The target is a bacteriocin immunity protein from Weissella, possibly a single domain of it.

Target sequence: MFKNDEKQRLLNFLEKHPMMNEQEKVIITNTINQMNNQNQDIEIFSLIKTLRQLSSKHSLSDDGRRLLTKLHRRQWIWGVLGVLPFF

Starting nanobody, numbered sequentially along the chain: QVQLVESGGGLVQPGGSLRLSCVDSRSIAGYIFMNWYRQAPGKERELVAALTGLGNARYADSVKGRFTISRDNAKNTVYLQMRDLKPEDTAVYYCNLYQVFGGGDNPWGQGTQVTVSS

The two are predicted to dock like this:
Amino acid sequence: MFKNDEKQRLLNFLEKHPMMNEQEKVIITNTINQMNNQNQDIEIFSLIKTLRQLSSKHSLSDDGRRLLTKLHRRQWIWGVLGVLPFF
Amino acid sequence: QVQLVESGGGLVQPGGSLRLSCVDSRSIAGYIFMNWYRQAPGKERELVAALTGLGNARYADSVKGRFTISRDNAKNTVYLQMRDLKPEDTAVYYCNLYQVFGGGDNPWGQGTQVTVSS
């Protein structure tokens, strides 16, 4: 199910990338803390928006950019499958 | 309330060693990030070492090979072993621990001063 996969994917990413910056760690852990079975898709799109804002301010680390790329690819997949509205 | 207490700082000569401790009133077994930061006067706080819940450790280039992060879950303590200390390591050192499902409560302690001076 997409919802369980998305939270676990974020957790797995954090385990592999301990040197993300402070702002990224706060944002991503807050996103995970707010996710539940009913809202994971919405929380992921909110995370994408927030990471894009950090990117525009040149505040993403290399690991933050890697995460945004992975999330953006999954947003495309969800849009193609008709699961979520396009942003 | 969550309280993090850093200790083990002090005045040391160049080439010396210190071990910093970070004690949390909660169990540390559930943390996904266990971090040591430092802040020198007039500088931004910087991450020097990080340990994940699965035990992956990474270090800033400036301390790699000299610092080792570790933990003892039984004592609810995260350590930073510092060896071959240099004057540029002079800073206040802070731990900061992140847990998922903890409601975003990631407080900072007061820190512990490390001074390396000849």

All structures and outcomes here are computed predictions, and none has been checked by experiment.

## Design 1: N35Q

What happens when N35Q lengthens an amide side chain in the binder's CDR1? The substitution is expected to hurt. N35 hydrogen-bonds to the target's K25, while the variant cannot be placed on the target with confidence. Glutamine offers the same chemistry, so its extra reach may be the problem. The starting design remains the baseline.

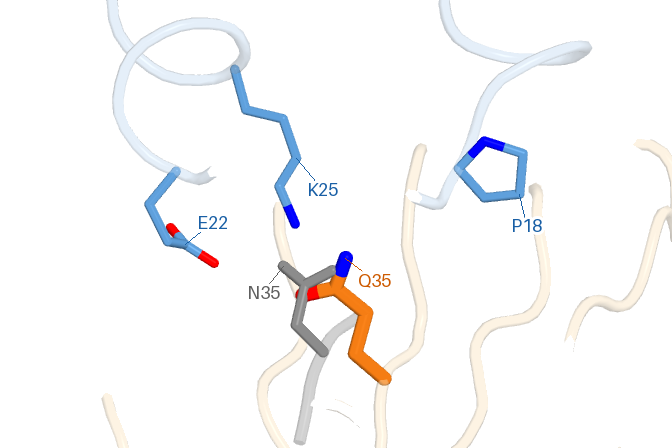
N35Q near target residues P18, E22 and K25, with the old side chain in gray, the new one in orange and the target's residues in blue. Dashes in these pictures mark polar contacts in a single prediction; a bond that most other predictions lack is treated as absent in the text.

## Design 2: Y98M

How does CDR3 fare with Y98M? This change is expected to help, and it becomes the baseline. Tyrosine lies against the target's helical K25, V26 and T29, and methionine keeps K25 and V26. Elsewhere, the binder's G53 loses a backbone hydrogen bond to target E15. With contacts lost, the gain may come from fit: a flexible, nonpolar chain could settle against this helix more easily than a ring.

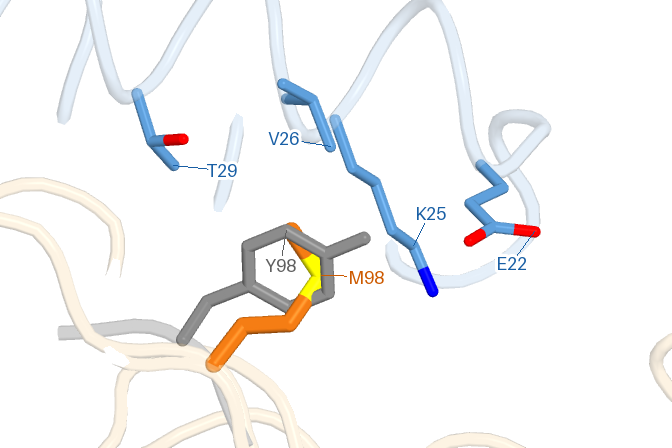
Y98M with target residues E22, K25, V26 and T29.

## Design 3: F33M/G53N

What about F33M/G53N, which alters both CDR1 and CDR2? The pair is expected to hurt badly and is dropped. The binder's F33 sits against target L14, P18 and K25, while G53 only grazes E15. The variant has no reliable pose. Losing a well-packed aromatic ring is a plausible cause, but the two substitutions cannot be judged separately.

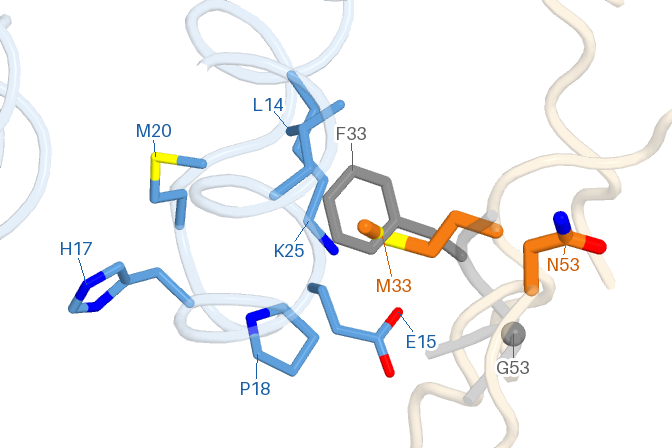
F33M/G53N with target residues L14, E15, H17, P18, M20 and K25.

## Design 4: R58L

Can leucine stand in for arginine in CDR2, as R58L? It is expected to hurt severely, so arginine stays. R58 rests on P18 and M19 in a target loop, and with leucine the binding arrangement becomes uncertain. Those nonpolar neighbors might seem to invite leucine, so the contacts do not explain the result.

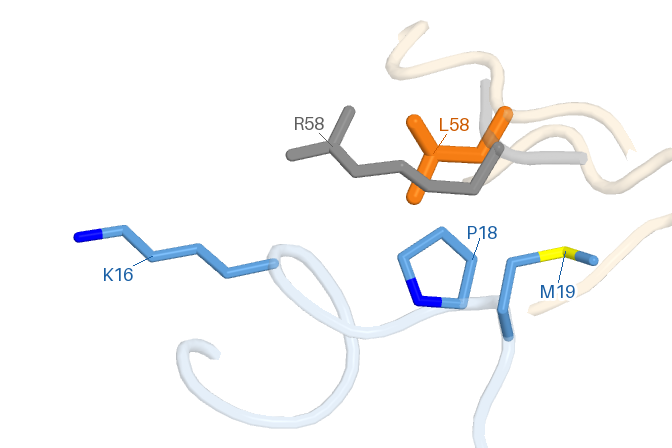
R58L beside target residues K16, P18 and M19.

## Design 5: G53I/N56P

What do two CDR2 substitutions, G53I/N56P, do together? They are expected to hurt greatly, and neither is kept. In the baseline, G53 skims target E15 and N56 hydrogen-bonds to that residue's backbone. No dependable pose emerges for the variant. Proline cannot donate a hydrogen bond, and both newcomers restrict the loop's shape, so either could be responsible.

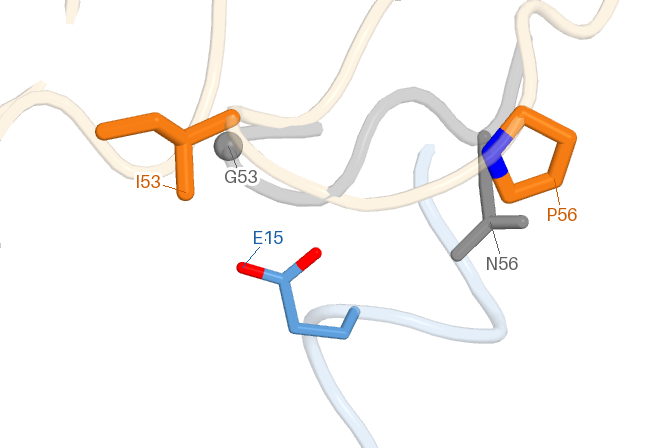
G53I/N56P near the target's E15.

## Design 6: T52L

How does T52L, also in CDR2, turn out? A large setback: it is expected to hurt, and the baseline stands. T52 hydrogen-bonds to both the side chain and backbone of target E15 while nestling against E15 and P18. The variant cannot be confidently positioned. Leucine lacks the hydroxyl and takes more room, which probably suits this close polar fit poorly.

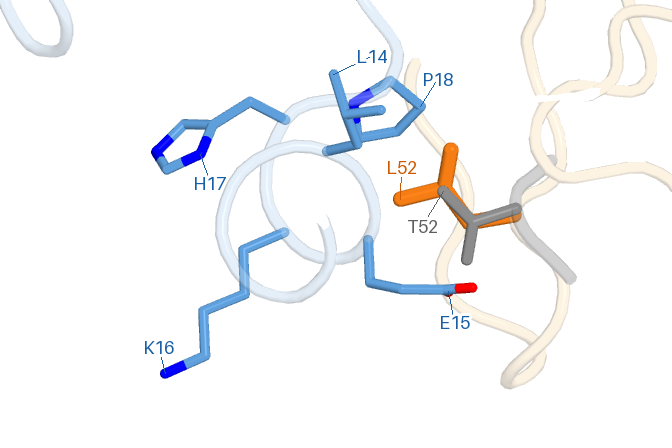
T52L laid onto the baseline's pose, with target residues L14, E15, K16, H17 and P18.

## Design 7: R58M/M98H

What follows from pairing CDR2 and CDR3 substitutions in R58M/M98H? The combination is expected to hurt and is set aside. M58 keeps arginine's contacts with target P18 and M19. H98 retains target K25, gives up V26 and hydrogen-bonds to E22. In the binder's framework, Y37 also bonds to E22, while W108 stops resting on it. The new hydrogen bonds may not repay the lost packing, though neither substitution is isolated.

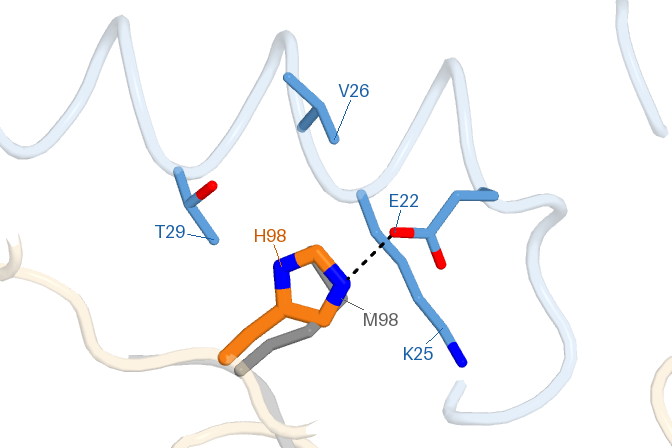
M98H with target residues E22, K25, V26 and T29.

## Design 8: L54R

Does a positive charge in CDR2, from L54R, make a difference? It is expected to be about neutral, so leucine stays. Both residues lie against target E15 and hydrogen-bond to it through their own backbone. Arginine adds a hydrogen bond to target N12 without evident benefit, perhaps because water competes well for such a bond.

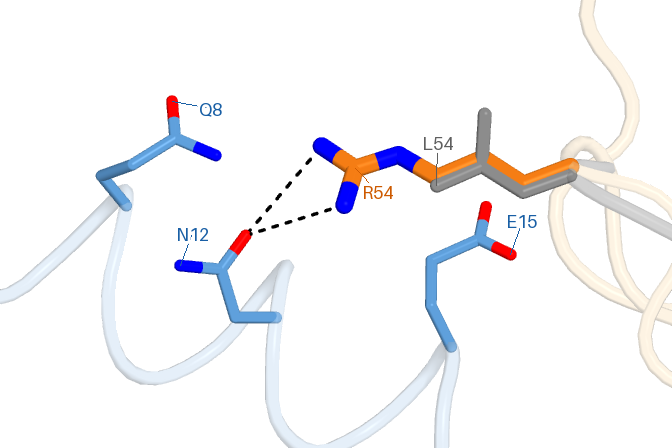
L54R with target residues Q8, N12 and E15.

## Design 9: R58K

What if R58K exchanges one basic residue for another? Little change is expected, and the baseline is retained. Lysine covers target P18 and M19 as arginine does. Both have a long chain ending in a charge, and arginine's particular head group appears unnecessary here.

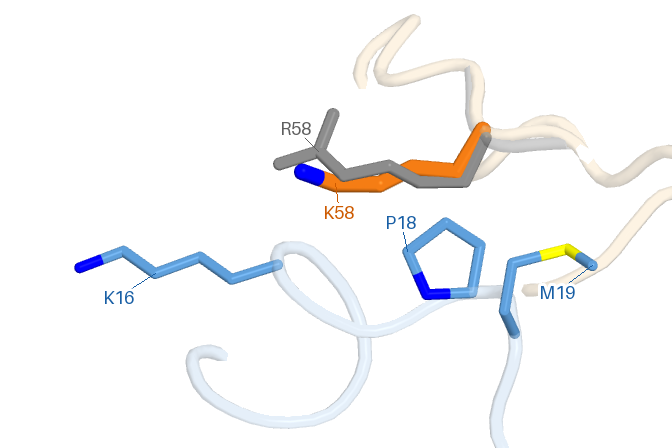
R58K beside target residues K16, P18 and M19.

## Design 10: L54I

Does moving a side-chain branch with L54I matter? The result is expected to be much the same, and it is not carried forward. Isoleucine preserves the packing and backbone hydrogen bond to target E15. The binder's G53 regains its backbone bond to E15, and F101 gains contact with target K7, with no net advantage. Position 54 likely tolerates different side chains because its hydrogen bond to E15 comes from the backbone.

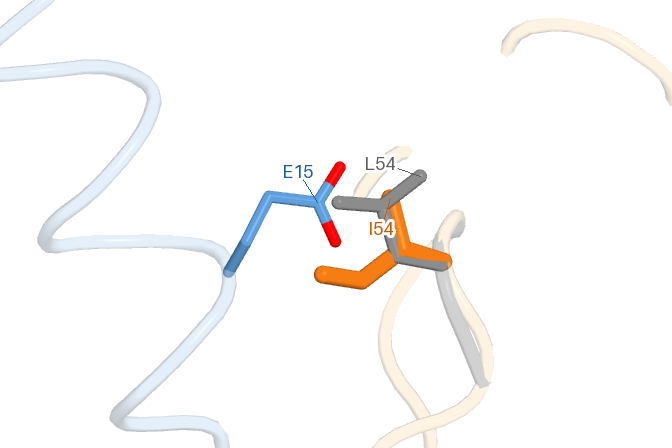
L54I next to the target's E15.

## Design 11: M98Q

How does glutamine, similar in length to methionine, perform in M98Q? It is expected to hurt substantially, so methionine remains. Q98 still meets target K25 but loses V26, and a new hydrogen bond from the binder's W108 to target E22 does not compensate. Histidine also lost V26, suggesting that polar groups suit this spot poorly.

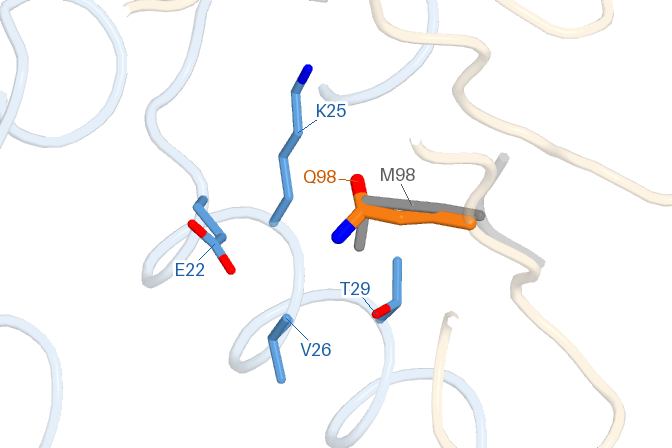
M98Q with target residues E22, K25, V26 and T29.

## Design 12: G53R

What happens when G53R puts a long, charged side chain into CDR2? It is expected to help, and the baseline now carries G53R/Y98M. Arginine, like glycine, only brushes target E15, so direct contacts do not account for the gain. Longer-range attraction to the glutamate is one possibility. Evidently this position need not be glycine.

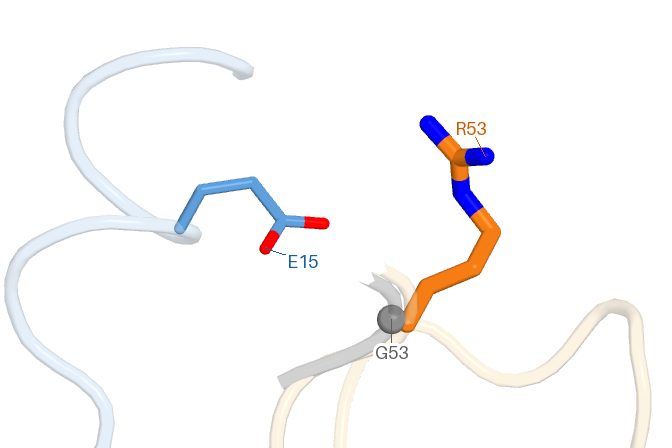
G53R near the target's E15.

## Design 13: Y59W

Does a larger ring at the end of CDR2, Y59W, change anything? No real difference is expected, and tyrosine stays. Both residues make only glancing contact with target M19, so the added surface probably has little to rest against.

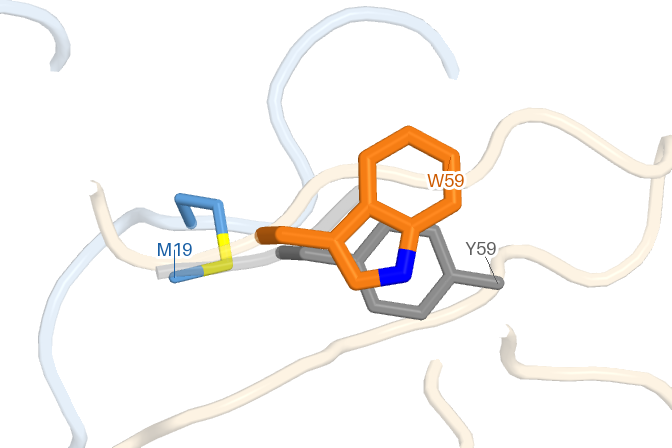
Y59W near the target's M19.

## Design 14: M98Q

How does M98Q behave with R53 now in the binder? Again it is expected to hurt, though less sharply, and it is discarded. Glutamine once more keeps target K25 and loses V26. The same loss on two baselines strengthens the inference that this position favors a nonpolar chain.

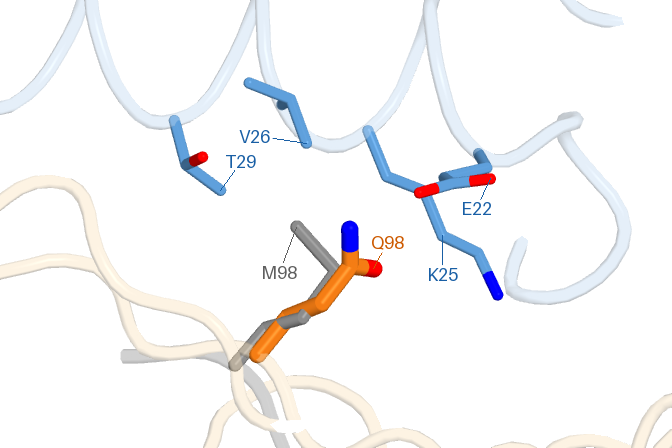
M98Q among target residues E22, K25, V26 and T29.

## Design 15: N56L/M98Q

And if a CDR2 substitution joins it, giving N56L/M98Q? The pair is expected to hurt heavily, leaving the baseline unchanged. Q98 again lacks target V26. L56 trades asparagine's hydrogen bond to the target's E15 backbone for packing on K16 and P18. Since M98Q alone costs less on this baseline, N56L probably adds to the damage by removing that bond.

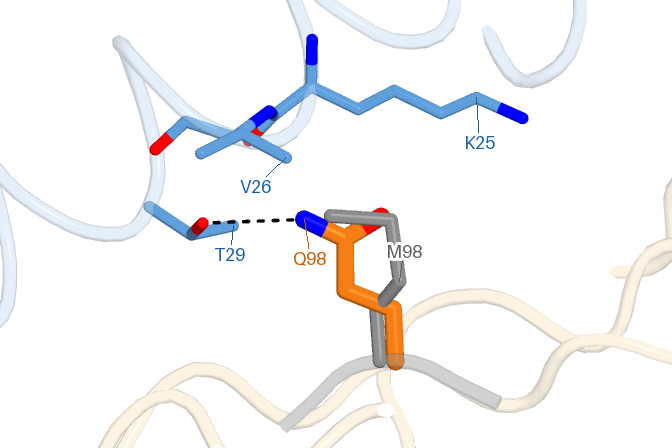
M98Q with target residues K25, V26 and T29.

## Design 16: I32L

What comes of a conservative CDR1 substitution, I32L? It is expected to hurt, so the binder keeps isoleucine. Both side chains lie against L14 and E15 on a target helix. The unchanged partners leave the loss unexplained, although leucine's different branching may fit less comfortably.

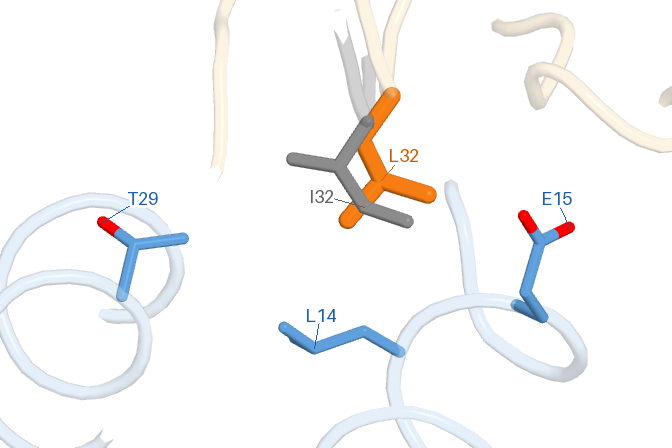
The binder's I32L with target residues L14, E15 and T29.

## Design 17: I32Q/R58N

How do two amides, introduced by I32Q/R58N, fare? Together they are expected to help, and both join the baseline. Q32 keeps contact with target L14 and now hydrogen-bonds to E15. The shorter N58 holds on to target M19 but leaves P18. Elsewhere, the binder's N56 gains a hydrogen bond to the E15 side chain, and V100 meets target T29. Richer bonding around E15 is a plausible reason, but neither substitution can take the credit alone.

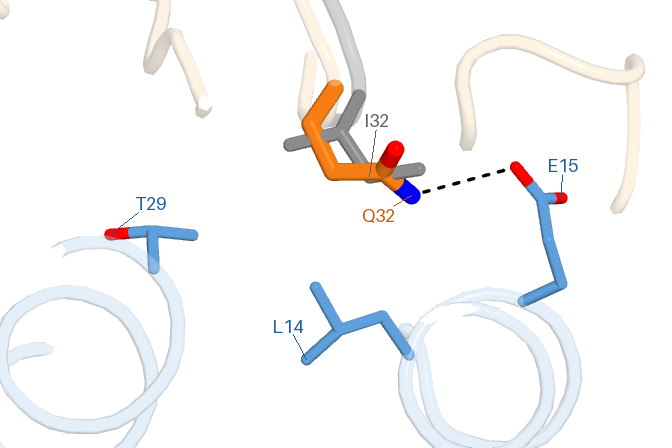
The binder's I32Q with target residues L14, E15 and T29.

## Design 18: G102R

What does arginine do in CDR3, as G102R? Its effect is expected to be negligible, and it is not adopted. Either residue sits just at the fringe of target N33. The binder's neighboring F101 loses its packing against target I32 and N33, apparently at little overall cost.

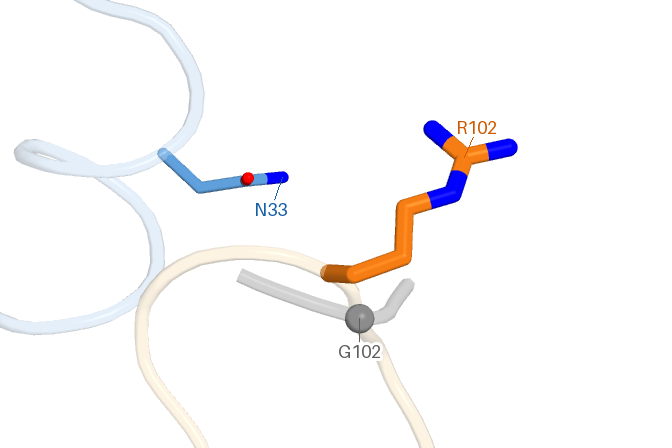
G102R near the target's N33.

## Design 19: N58G

What if N58G removes a side chain altogether? This is expected to be roughly neutral, and asparagine is retained. N58 rests on target M19, whereas glycine scarcely reaches P18 or M19. That packing therefore seems dispensable, which suggests that leucine's earlier setback came from something it introduced.

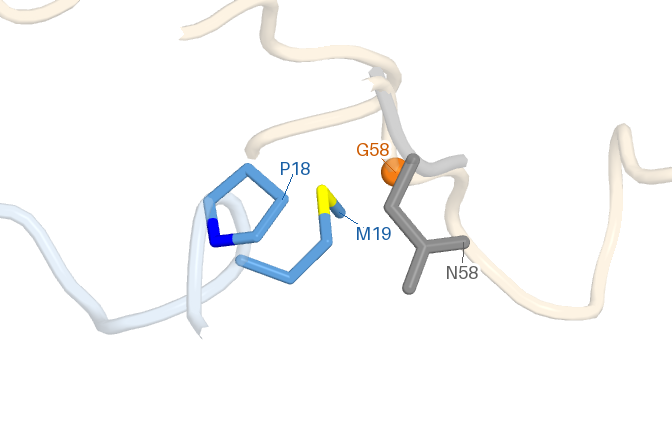
N58G beside target residues P18 and M19.

## What this target wants

The best design overall is design 17, which carries I32Q/G53R/R58N/Y98M. Its interface is predicted with confidence, and it is expected to be a large improvement on the start.

Final sequence: QVQLVESGGGLVQPGGSLRLSCVDSRSIAGYQFMNWYRQAPGKERELVAALTRLGNANYADSVKGRFTISRDNAKNTVYLQMRDLKPEDTAVYYCNLMQVFGGGDNPWGQGTQVTVSS

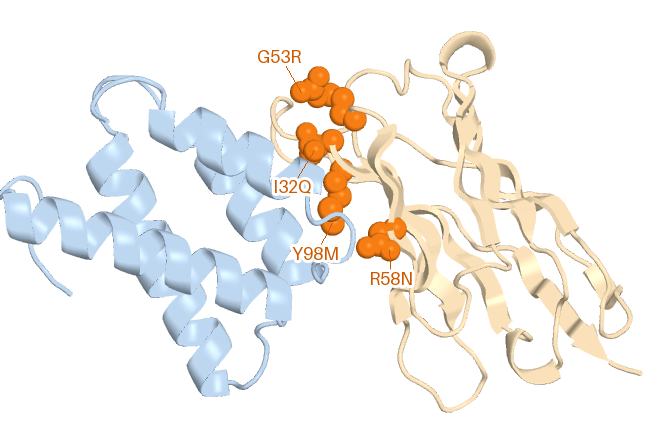
The whole final complex, with the target in pale blue, the binder in pale orange and side chains that differ from the start as orange spheres.

The predictions favor surrounding the target's E15 with hydrogen-bond partners: the binder's T52, N56 and Q32, plus the backbone at 54. Arginine is favored at 53, despite little direct contact. At the target's K25, they favor the binder's short N35 amide and a flexible, nonpolar methionine at 98, which lies against target E22 and K25 in the final model.

The binder's F33 ring covers target L14, P18 and K25 and looks worth keeping, though it is never changed alone. Other contacts are present but untested: binder R45 forms a salt bridge with target E22, L47 and A50 meet the target's M19 and P18, and V100 and F101 cover the target helix around T29, I32 and N33.

The predictions disfavor leucine at binder positions 32, 52 and 58, glutamine at 35 or 98, and probably the loss of hydrogen bonding at 56. Positions 54, 59 and 102 accept the substitutions tried without gain, and 58 accommodates lysine, asparagine or glycine. Overall, they favor keeping the close polar fits and choosing packing residues by shape, since an added contact does not by itself improve a design.